Client: The target is a type II toxin-antitoxin system RelE/ParE family toxin from Bilophila.

Target sequence: MSADQYYKVNWLRLALRDMREIATYIAQDSPKAGKAVVERIWQEGQRLCSLADRGRPGRVPGTRELVLDGLPYFLAYRVKGRTVQILRVIHTSRQWPLQ

Starting nanobody, numbered sequentially along the chain: QVQLQESGGGLVMTGGSLRLSCAVSGRIPDDATLAWFRQAPGKEREFVSGMVLIIELTYSADSVKDRFTISRDKTKNTVYLQMNSLKPEDTAVYYCAAIRYSDVGTGFYDPDYAYWGQGTQVTVSS

The two are predicted to dock like this:
Amino acid sequence: MSADQYYKVNWLRLALRDMREIATYIAQDSPKAGKAVVERIWQEGQRLCSLADRGRPGRVPGTRELVLDGLPYFLAYRVKGRTVQILRVIHTSRQWPLQ
Amino acid sequence: QVQLQESGGGLVMTGGSLRLSCAVSGRIPDDATLAWFRQAPGKEREFVSGMVLIIELTYSADSVKDRFTISRDKTKNTVYLQMNSLKPEDTAVYYCAAIRYSDVGTGFYDPDYAYWGQGTQVTVSS
């Protein structure tokens, strides 16, 4: 991977807790699937280090949203300086932003 | 204050195995990553394997991912690196680290939120 247009990727605590909740929910039916989904989400978020503008402009001003192919989740993130801050991992059927 | 102390290094023959330990003292935030890095003489320090604690996600560099396994014993507050099928290229000083940001796999992290052990030497002989 080239570092020519590189950003740090920082998963905020709420985003990590979202991932734990997703893993826990799925693991009730399939522990293997829960782990696999979390690994996929992690890998997609890490790719923002070189693809920070790939997500669409987000519903919250100043944010972007990356829909994850084949998964019912999107990442809400923002770019601040040379850092991508992943704010939340949200199920695509959930209302966002919350009232 | 977080302190990390590695142990378990030594001399081993090609094809052999070693298990490194990293004793962790102090409080580590649950959004941290515990990771192993290594540095061979004349080379830059490189990522080996890591665990994002809150989701217990493990990941490893491609060069070691089928041979090295990171694990954790919460009761002993200890992180391990099991190294199998060792090669001379694995010769290095191995460091344990606690990284507050979870960007260890790309090699970029905030040094203000990183704690490092002193390192343990692993030497793989032919």
């Amino acid at each position: 991977m080239s570092a020519d247009q590189y950003y740090k990727v920082n998963w905020l605590r709420l985003a990590l807790r979202d991932m734990r909740e997703i893993a826990t929910y799925i693991a009730q039916d399939s522990p293997k699937a829960g782990k696999a989904v979390v690994e996929r989400i992690w890998q997609e978020g890490q790719r923002l280090c070189s693809l920070a503008d790939r997500g669409r402009p987000g519903r919250v001003p100043g944010t972007r949203e990356l829909v994850l192919d084949g998964l019912p989740y999107f990442l809400a993130y923002r770019v601040k300086g040379r850092t991508v801050q992943i704010l939340r991992v949200i199920h695509t059927s959930r209302q966002w932003p919350l009232q | 204050q977080v302190q990390l102390q590695e142990s378990g290094g030594g001399l081993v023959m090609t094809g052999g195995s070693l298990r490194l330990s990293c004793a962790v003292s102090g409080r580590i935030p649950d959004d941290a990553t515990l990771a192993w890095f290594r540095q061979a003489p004349g080379k830059e320090r490189e990522f080996v394997s890591g665990m994002v604690l809150i989701i217990e996600l493990t990941y490893s560099a491609d060069s070691v991912k089928d041979r090295f396994t990171i694990s954790r014993d919460k009761t002993k507050n200890t992180v391990y690196l099991q190294m199998n099928s060792l090669k001379p290229e694995d010769t290095a000083v191995y460091y344990c680290a606690a990284i507050r940001y979870s960007d260890v796999g790309t090699g970029f992290y905030d040094p203000d939120y990183a704690y490092w052990g002193q390192g343990t030497q692993v030497t793989v002989s032919s």

Consultant: Every structure and every effect on binding here is a computational prediction, with nothing measured.

Client: What do Asp103→Ser and Pro111→Glu in the binder's CDR3 do?

Consultant: The modelled interface improves greatly, making this the best design so far. Asp103 only grazed the target's Val9 and Gln46. In a shifted pose, the binder's Ser103 and Gly105 form backbone hydrogen bonds with the target's Arg13 and Trp11, respectively. Position 111 has no steady contact either way. The loop's new fit may explain the gain, but neither change can be credited alone.

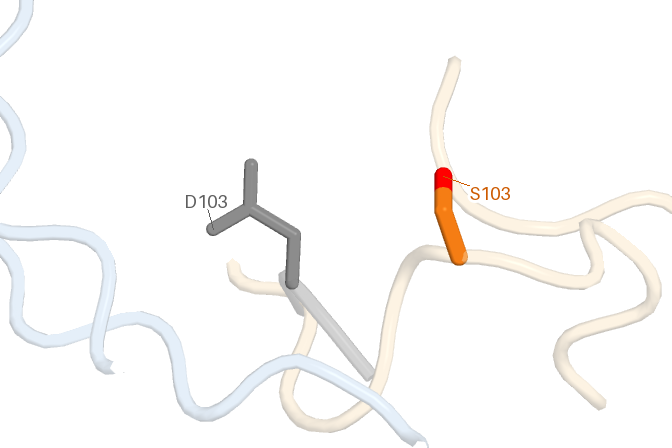
Asp103→Ser, with the old binder laid onto the new pose, has the old side chain gray and the new orange, with no target residue (blue in close-ups) near enough to draw. Only one of the repeated predictions is pictured each time, with dashes for its possible hydrogen bonds; the text follows the consensus of the predictions, so the two can differ.

Client: Keeping those, what about Ala32→Gly in CDR1 and Phe108→Glu in CDR3?

Consultant: That scores below the best design so far. Position 32 makes no steady contact before or after. Phe108 lay against the target's Lys8, whereas glutamate finds no partner. The pose moves, and CDR3 loses backbone bonds to the target's Trp11 and Arg13, which may be the cost.

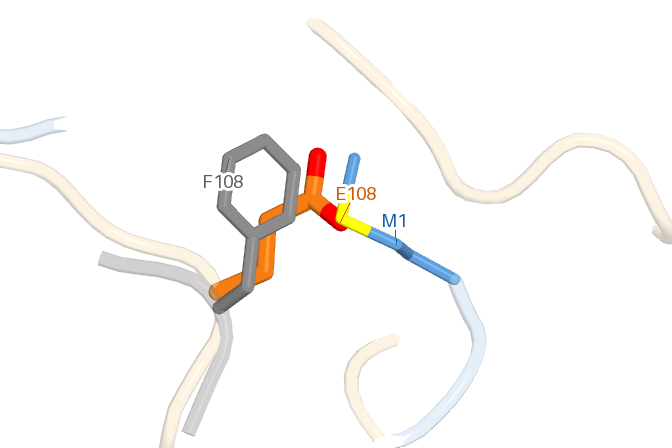
Phe108→Glu is shown with the target's Met1, the old binder laid onto the new pose.

Client: And Asp30→Trp in CDR1 with Gly105→Val in CDR3?

Consultant: Predicted binding is sharply reduced. Tryptophan cannot keep Asp30's salt bridge to the target's Arg20. Val105 packs against the target's Leu16 but loses glycine's backbone bond to Trp11, and the pose shifts. The added hydrophobic bulk seems a poor trade for those polar links.

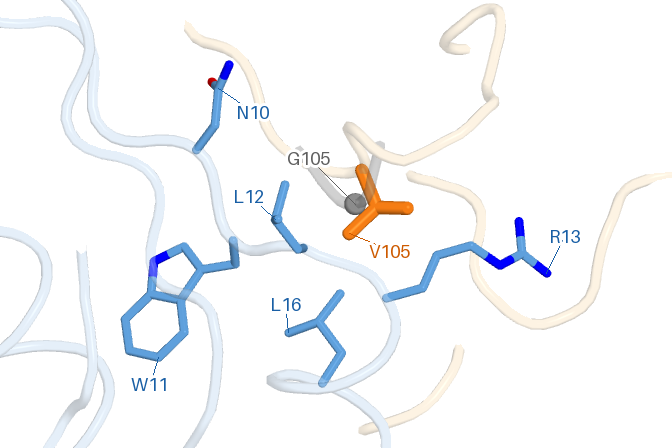
Gly105→Val appears with the target's Asn10, Trp11, Leu12, Arg13 and Leu16.

Client: How about Tyr59→Gln in CDR2, with Ser103→Asp and Thr106→Ser in CDR3?

Consultant: This is expected to be a stronger binder and becomes the best design so far. Gln59 hydrogen-bonds to the target's Trp42, which tyrosine only brushed. The restored Asp103 gives up the backbone bond to the target's Arg13, and Ser106 keeps one to Trp11 while shedding threonine's other bonds. Meanwhile, the binder's Val52 and Phe108 settle against Trp42, and its Tyr109 bonds to the target's Val9 backbone. Those gains may outweigh the losses.

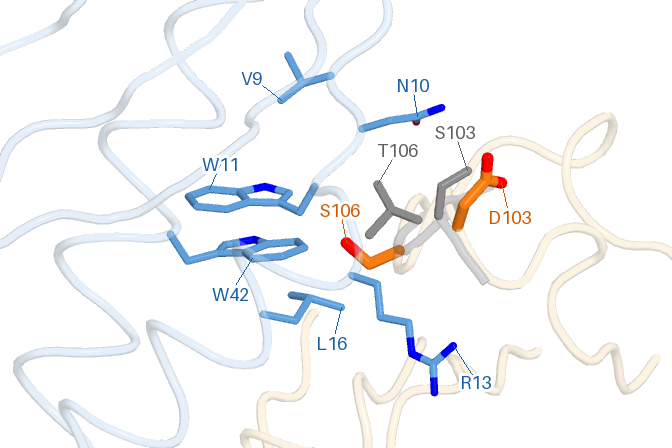
Thr106→Ser and Ser103→Asp are drawn with the target's Val9, Asn10, Trp11, Arg13, Leu16 and Trp42.

Client: From there, what if we make Gln59→Met, Asp103→Arg and Gly105→Phe?

Consultant: The modelled interface deteriorates. Methionine rests on the target's Trp42 without glutamine's hydrogen bond. Arg103 and Phe105 gain backbone bonds to the target's Arg13 and Trp11, but the binder's Ser106, Phe108 and Tyr109 each lose a contact. The larger side chains may unseat the rest of CDR3.

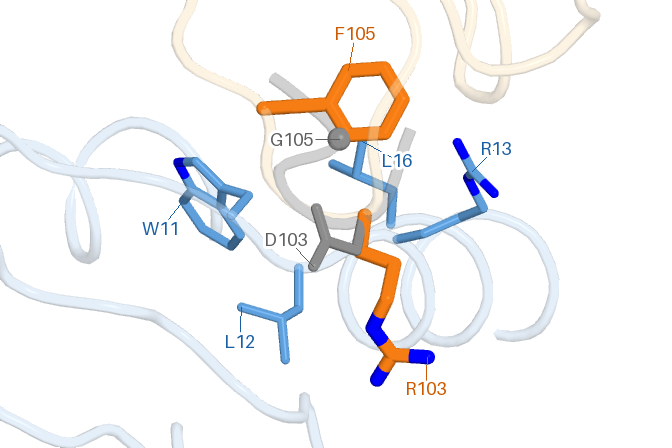
Gly105→Phe and Asp103→Arg are shown beside the target's Trp11, Leu12, Arg13 and Leu16.

Client: What about Ile54→Ser in CDR2, with Ser102→Gly and Asp103→Ser?

Consultant: Together they are predicted to be deleterious. Ile54 nestled against Leu16, Arg17 and Arg20 on the target's helix, and serine hardly reaches that patch. Positions 102 and 103 only skim the target before and after, so lost packing at 54 is the likeliest cause.

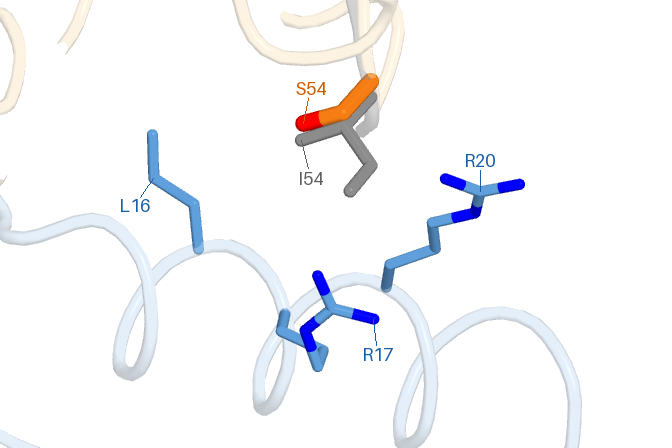
Ile54→Ser is seen with the target's Leu16, Arg17 and Arg20.

Client: And Gln59→Tyr with Phe108→Glu?

Consultant: Predicted binding is essentially unchanged, so the best design so far stands. Tyr59 packs on the target's Trp42 instead of hydrogen-bonding, and Glu108 leaves that ring to bond with the target's Gln46. The binder's Tyr109 loses its hydrogen bond while Gly105 and Ser106 gain backbone bonds, so the trades may cancel.

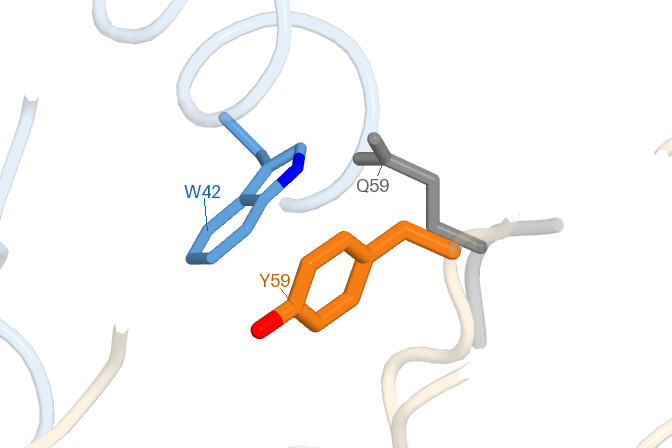
Gln59→Tyr is drawn with the target's Trp42.

Client: What happens with Val52→Trp and Leu57→Gly in CDR2, plus Ser106→Lys?

Consultant: It scores far below the best design so far, and no reliable binding arrangement emerges. Val52 and Leu57 both leaned on the target's Trp42, and Val52 and Ser106 on its Leu16. Crowding at 52 and 106 or a gap at 57 could be responsible.

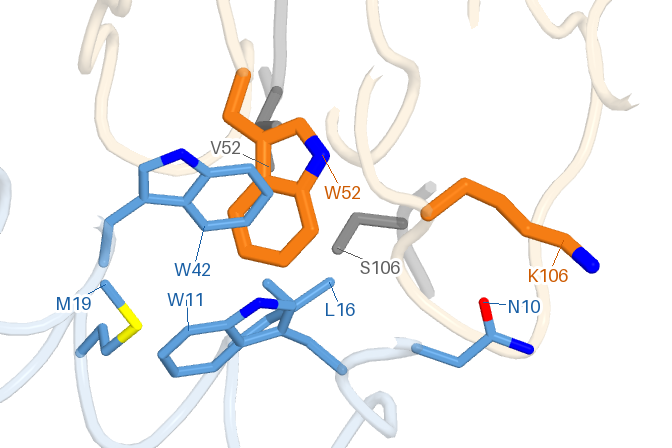
Val52→Trp and Ser106→Lys appear with the target's Asn10, Trp11, Leu16, Met19 and Trp42.

Client: How do Ser102→Phe and Tyr109→Arg fare?

Consultant: A weaker binder is expected. Phe102 loses serine's faint contact with the target's Arg13. Tyr109 lay along the target's Lys8 and bonded to the Val9 backbone, while arginine only grazes Lys8. A positive charge is plausibly a poor neighbour for that lysine.

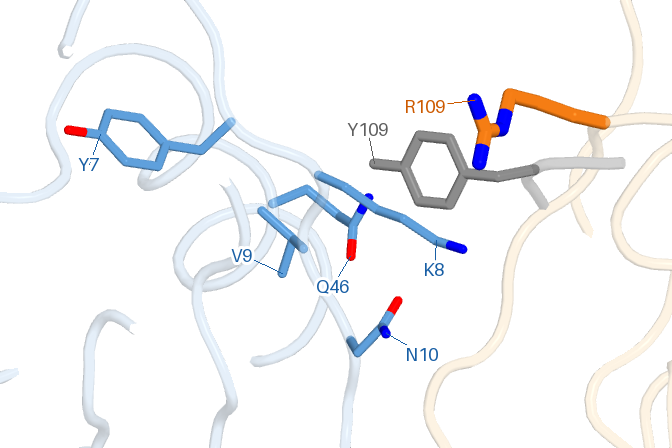
Tyr109→Arg is shown with the target's Tyr7, Lys8, Val9, Asn10 and Gln46.

Client: What about Ile28→Val in CDR1 with Phe108→Glu?

Consultant: The modelled interface deteriorates badly. Position 28 has no steady contact either way, and Glu108 gives up packing on the target's Trp42. The pose shifts, costing the binder's Ser106 and Tyr109 their hydrogen bonds. Since Glu108 was tolerated alongside Tyr59, its effect seems to depend on context.

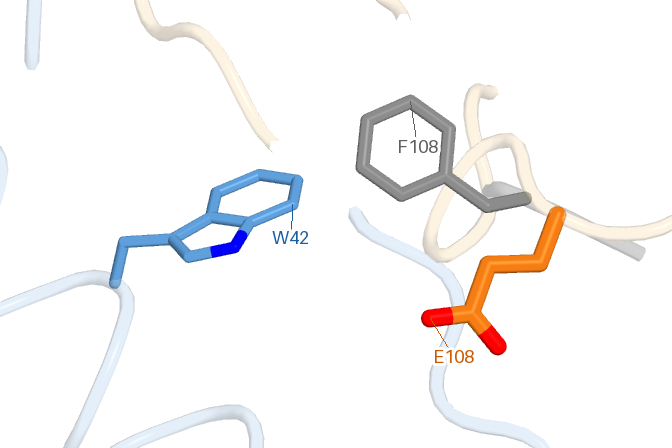
Phe108→Glu is drawn beside the target's Trp42.

Client: And Val104→Leu, Gly105→Pro and Tyr109→Asn, all in CDR3?

Consultant: Predicted binding is reduced. Leu104 loses valine's light contacts, while Pro105 comes to rest on the target's Asn10. Asparagine seems too short to replace tyrosine's packing on the target's Lys8 and bond to Val9, though proline's rigidity could also matter.

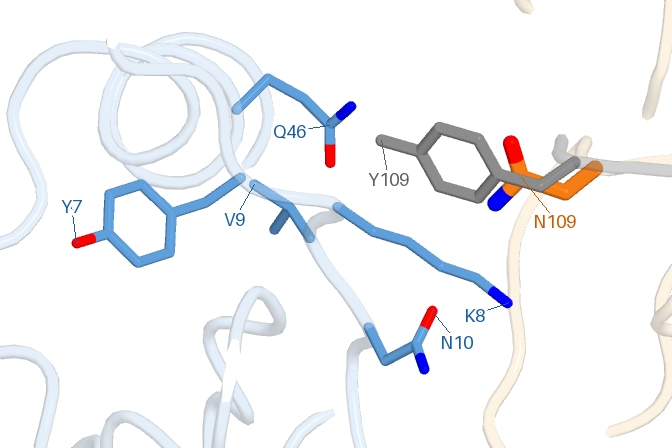
Tyr109→Asn appears with the target's Tyr7, Lys8, Val9, Asn10 and Gln46.

Client: Suppose we pair Leu57→Gly with Tyr109→Phe?

Consultant: The pair is predicted to be strongly deleterious. Glycine gives up leucine's packing on the target's Glu39 and Trp42. Phenylalanine lacks the hydroxyl that can bond to the target's Val9 backbone, and leaves Lys8 too. Both CDR2 and CDR3 apparently lose an anchor.

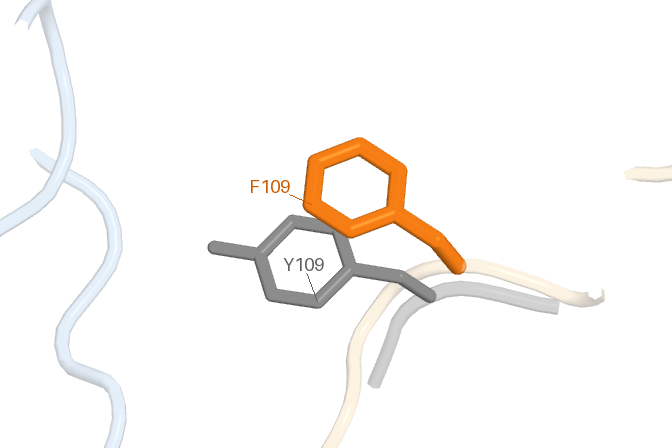
Tyr109→Phe is shown with the old binder laid onto the new pose and no target residue near enough to draw.

Client: What do Val52→Thr, Asp103→Trp and Ser106→Leu give?

Consultant: A much weaker binder is expected, with too uncertain a pose to read contacts from. Threonine brings a hydroxyl to where valine met the target's Leu16 and Trp42, and the other two changes add bulk to CDR3. Any of them might disrupt the fit.

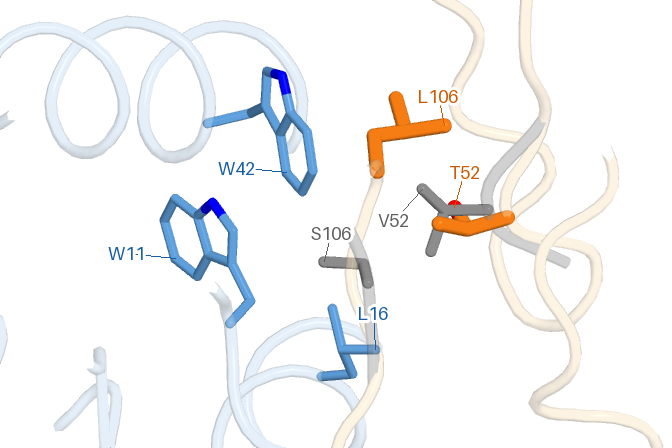
Ser106→Leu and Val52→Thr, laid onto the earlier design's pose, appear with the target's Trp11, Leu16 and Trp42.

Client: And Ser102→Thr with Phe108→Pro?

Consultant: That scores below the best design so far. Neither new residue holds a steady contact, so the binder loses phenylalanine's packing on the target's Trp42. The backbone bond to the target's Trp11 also moves from Ser106 to Gly105, suggesting a reshaped loop.

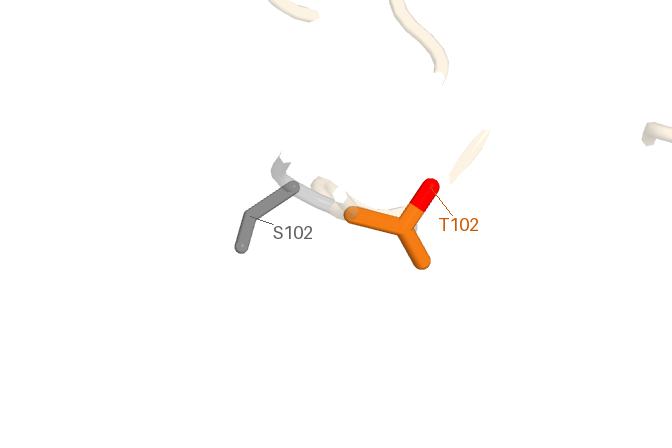
Ser102→Thr is shown with no target residue close enough to draw.

Client: What if Ser102→Thr comes with Tyr109→Leu instead?

Consultant: Predicted binding is greatly reduced. Thr102 brushes the target's Arg13 as serine did, but Leu109 keeps neither of tyrosine's contacts with the target's Lys8 and Val9. The binder's Ser106 loses its backbone bond too. Hydrophobicity alone seems insufficient at 109.

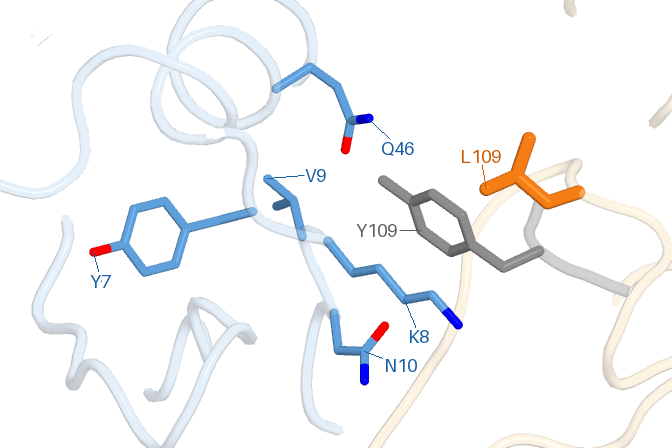
Tyr109→Leu is drawn with the target's Tyr7, Lys8, Val9, Asn10 and Gln46.

Client: How about Ala32→Gly with Tyr101→Asp in CDR3?

Consultant: The modelled interface improves, and this becomes the best design so far. Tyr101 had no steady partner, whereas aspartate forms a salt bridge with the target's Arg13. The binder's Ser102 and Asp103 gain backbone bonds to the target's Asn10, though Ser106 loses its backbone bond to Trp11 and Phe108 loosens from Trp42. Charge pairing is the likely benefit, but Gly32, while making no steady contact, could help indirectly.

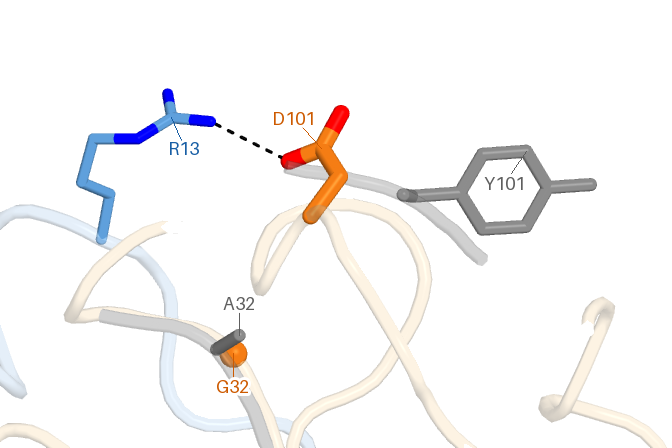
Tyr101→Asp and Ala32→Gly are shown with the target's Arg13.

Client: On that design, what do Ile54→Thr and Phe108→Leu do?

Consultant: They are predicted to be neutral and are not kept. Threonine retains isoleucine's packing on the target's Leu16, Arg17 and Arg20, perhaps because it is branched, unlike serine. Position 108 merely trades a light touch on the target's Trp42 for one on Gln46.

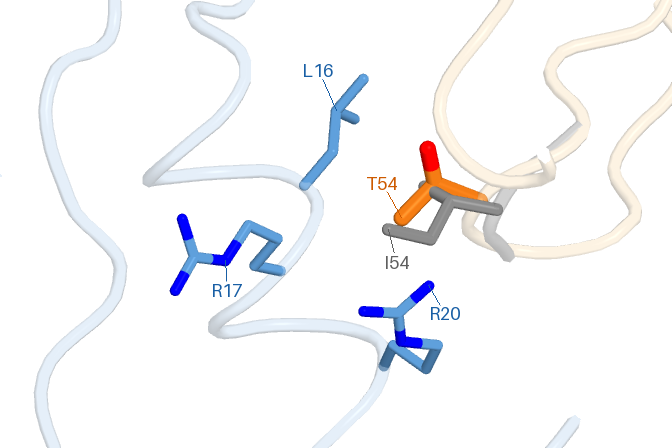
Ile54→Thr appears with the target's Leu16, Arg17 and Arg20.

Client: And Asp103→Thr, Tyr109→Ile and Asp112→Glu in CDR3?

Consultant: The design scores far below the best so far. Thr103 loses aspartate's salt bridge to the target's Arg13 and its hydrogen bonds. Ile109 still packs on the target's Lys8 but has no hydroxyl for Val9. Glu112 swaps a salt bridge to Lys8 for a hydrogen bond to the target's Asn10. Much of CDR3's polar network unravels, which probably explains the drop.

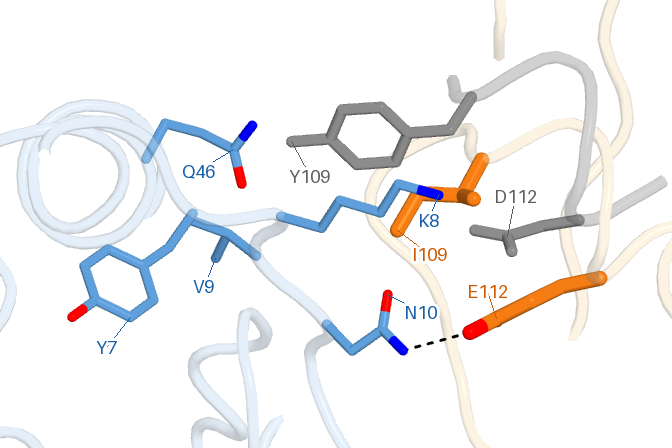
Tyr109→Ile and Asp112→Glu are drawn with the target's Tyr7, Lys8, Val9, Asn10 and Gln46.

Client: What about Leu57→Phe with Ser102→Arg?

Consultant: A weaker binder is expected. Phe57 keeps leucine's contacts and adds the target's Val38. Arg102, however, loses serine's hydrogen bonds and puts positive charge beside the target's Arg13, while the binder's Asp103 and Ser106 lose bonds too. Repulsion is a plausible cause.

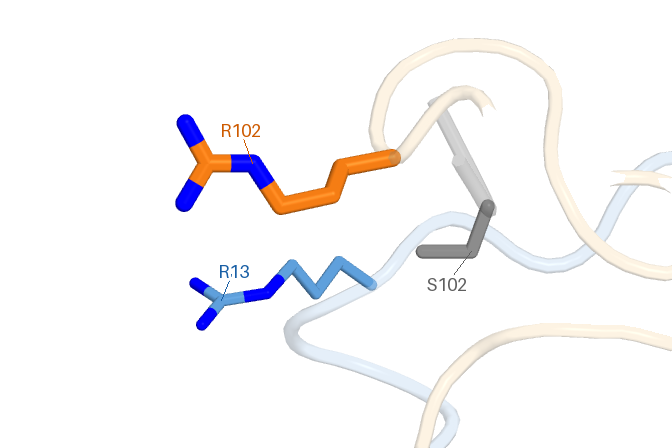
Ser102→Arg is shown with the target's Arg13, the old binder laid onto the new pose.

Client: Which design is best overall, and what does this target want?

Consultant: The best carries Ala32→Gly, Tyr59→Gln, Tyr101→Asp, Thr106→Ser and Pro111→Glu. It scores far above the start, with a confidently modelled interface.

Final sequence: QVQLQESGGGLVMTGGSLRLSCAVSGRIPDDGTLAWFRQAPGKEREFVSGMVLIIELTQSADSVKDRFTISRDKTKNTVYLQMNSLKPEDTAVYYCAAIRDSDVGSGFYDEDYAYWGQGTQVTVSS

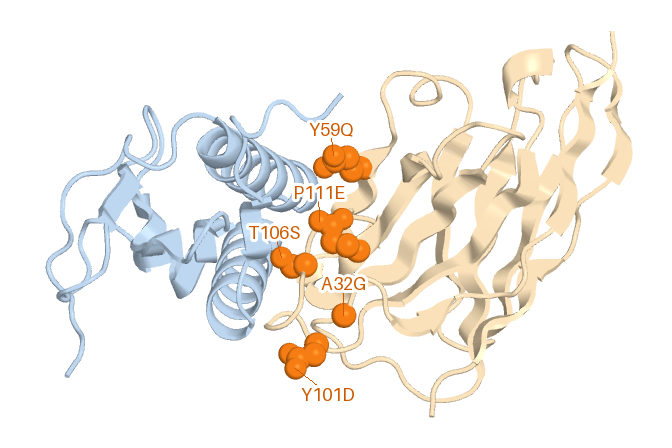
The whole final complex shows the target in pale blue, the binder in pale orange and side chains that differ from the start as orange spheres.

Consultant: The predictions favor hydrophobic CDR2 side chains against the target's helices. The binder's Val52, Ile54, Ile55 and Leu57 cover the target's Leu16, Met19, Val38 and Trp42 and neighbouring charged residues, while Gln59 hydrogen-bonds to Trp42. Threonine appears tolerable at 54.

They also favor acids facing the target's positive charges: the binder's Asp31, Asp101 and Asp103 at Arg13, and its Glu111 and Asp112 at Lys8. Small polar residues suit CDR3, where Ser102 and Ser106 bond to the target's stretch from Asn10 to Arg13. Tyrosine suits 109, supplying both a ring for the target's Lys8 and a hydroxyl for its Val9 backbone.

Designs score lower when they put bulk or positive charge at binder positions 102 to 106, cut Leu57 down to glycine, or replace Val52 or Tyr109. Because these changes always come in combination, their individual effects remain inferences.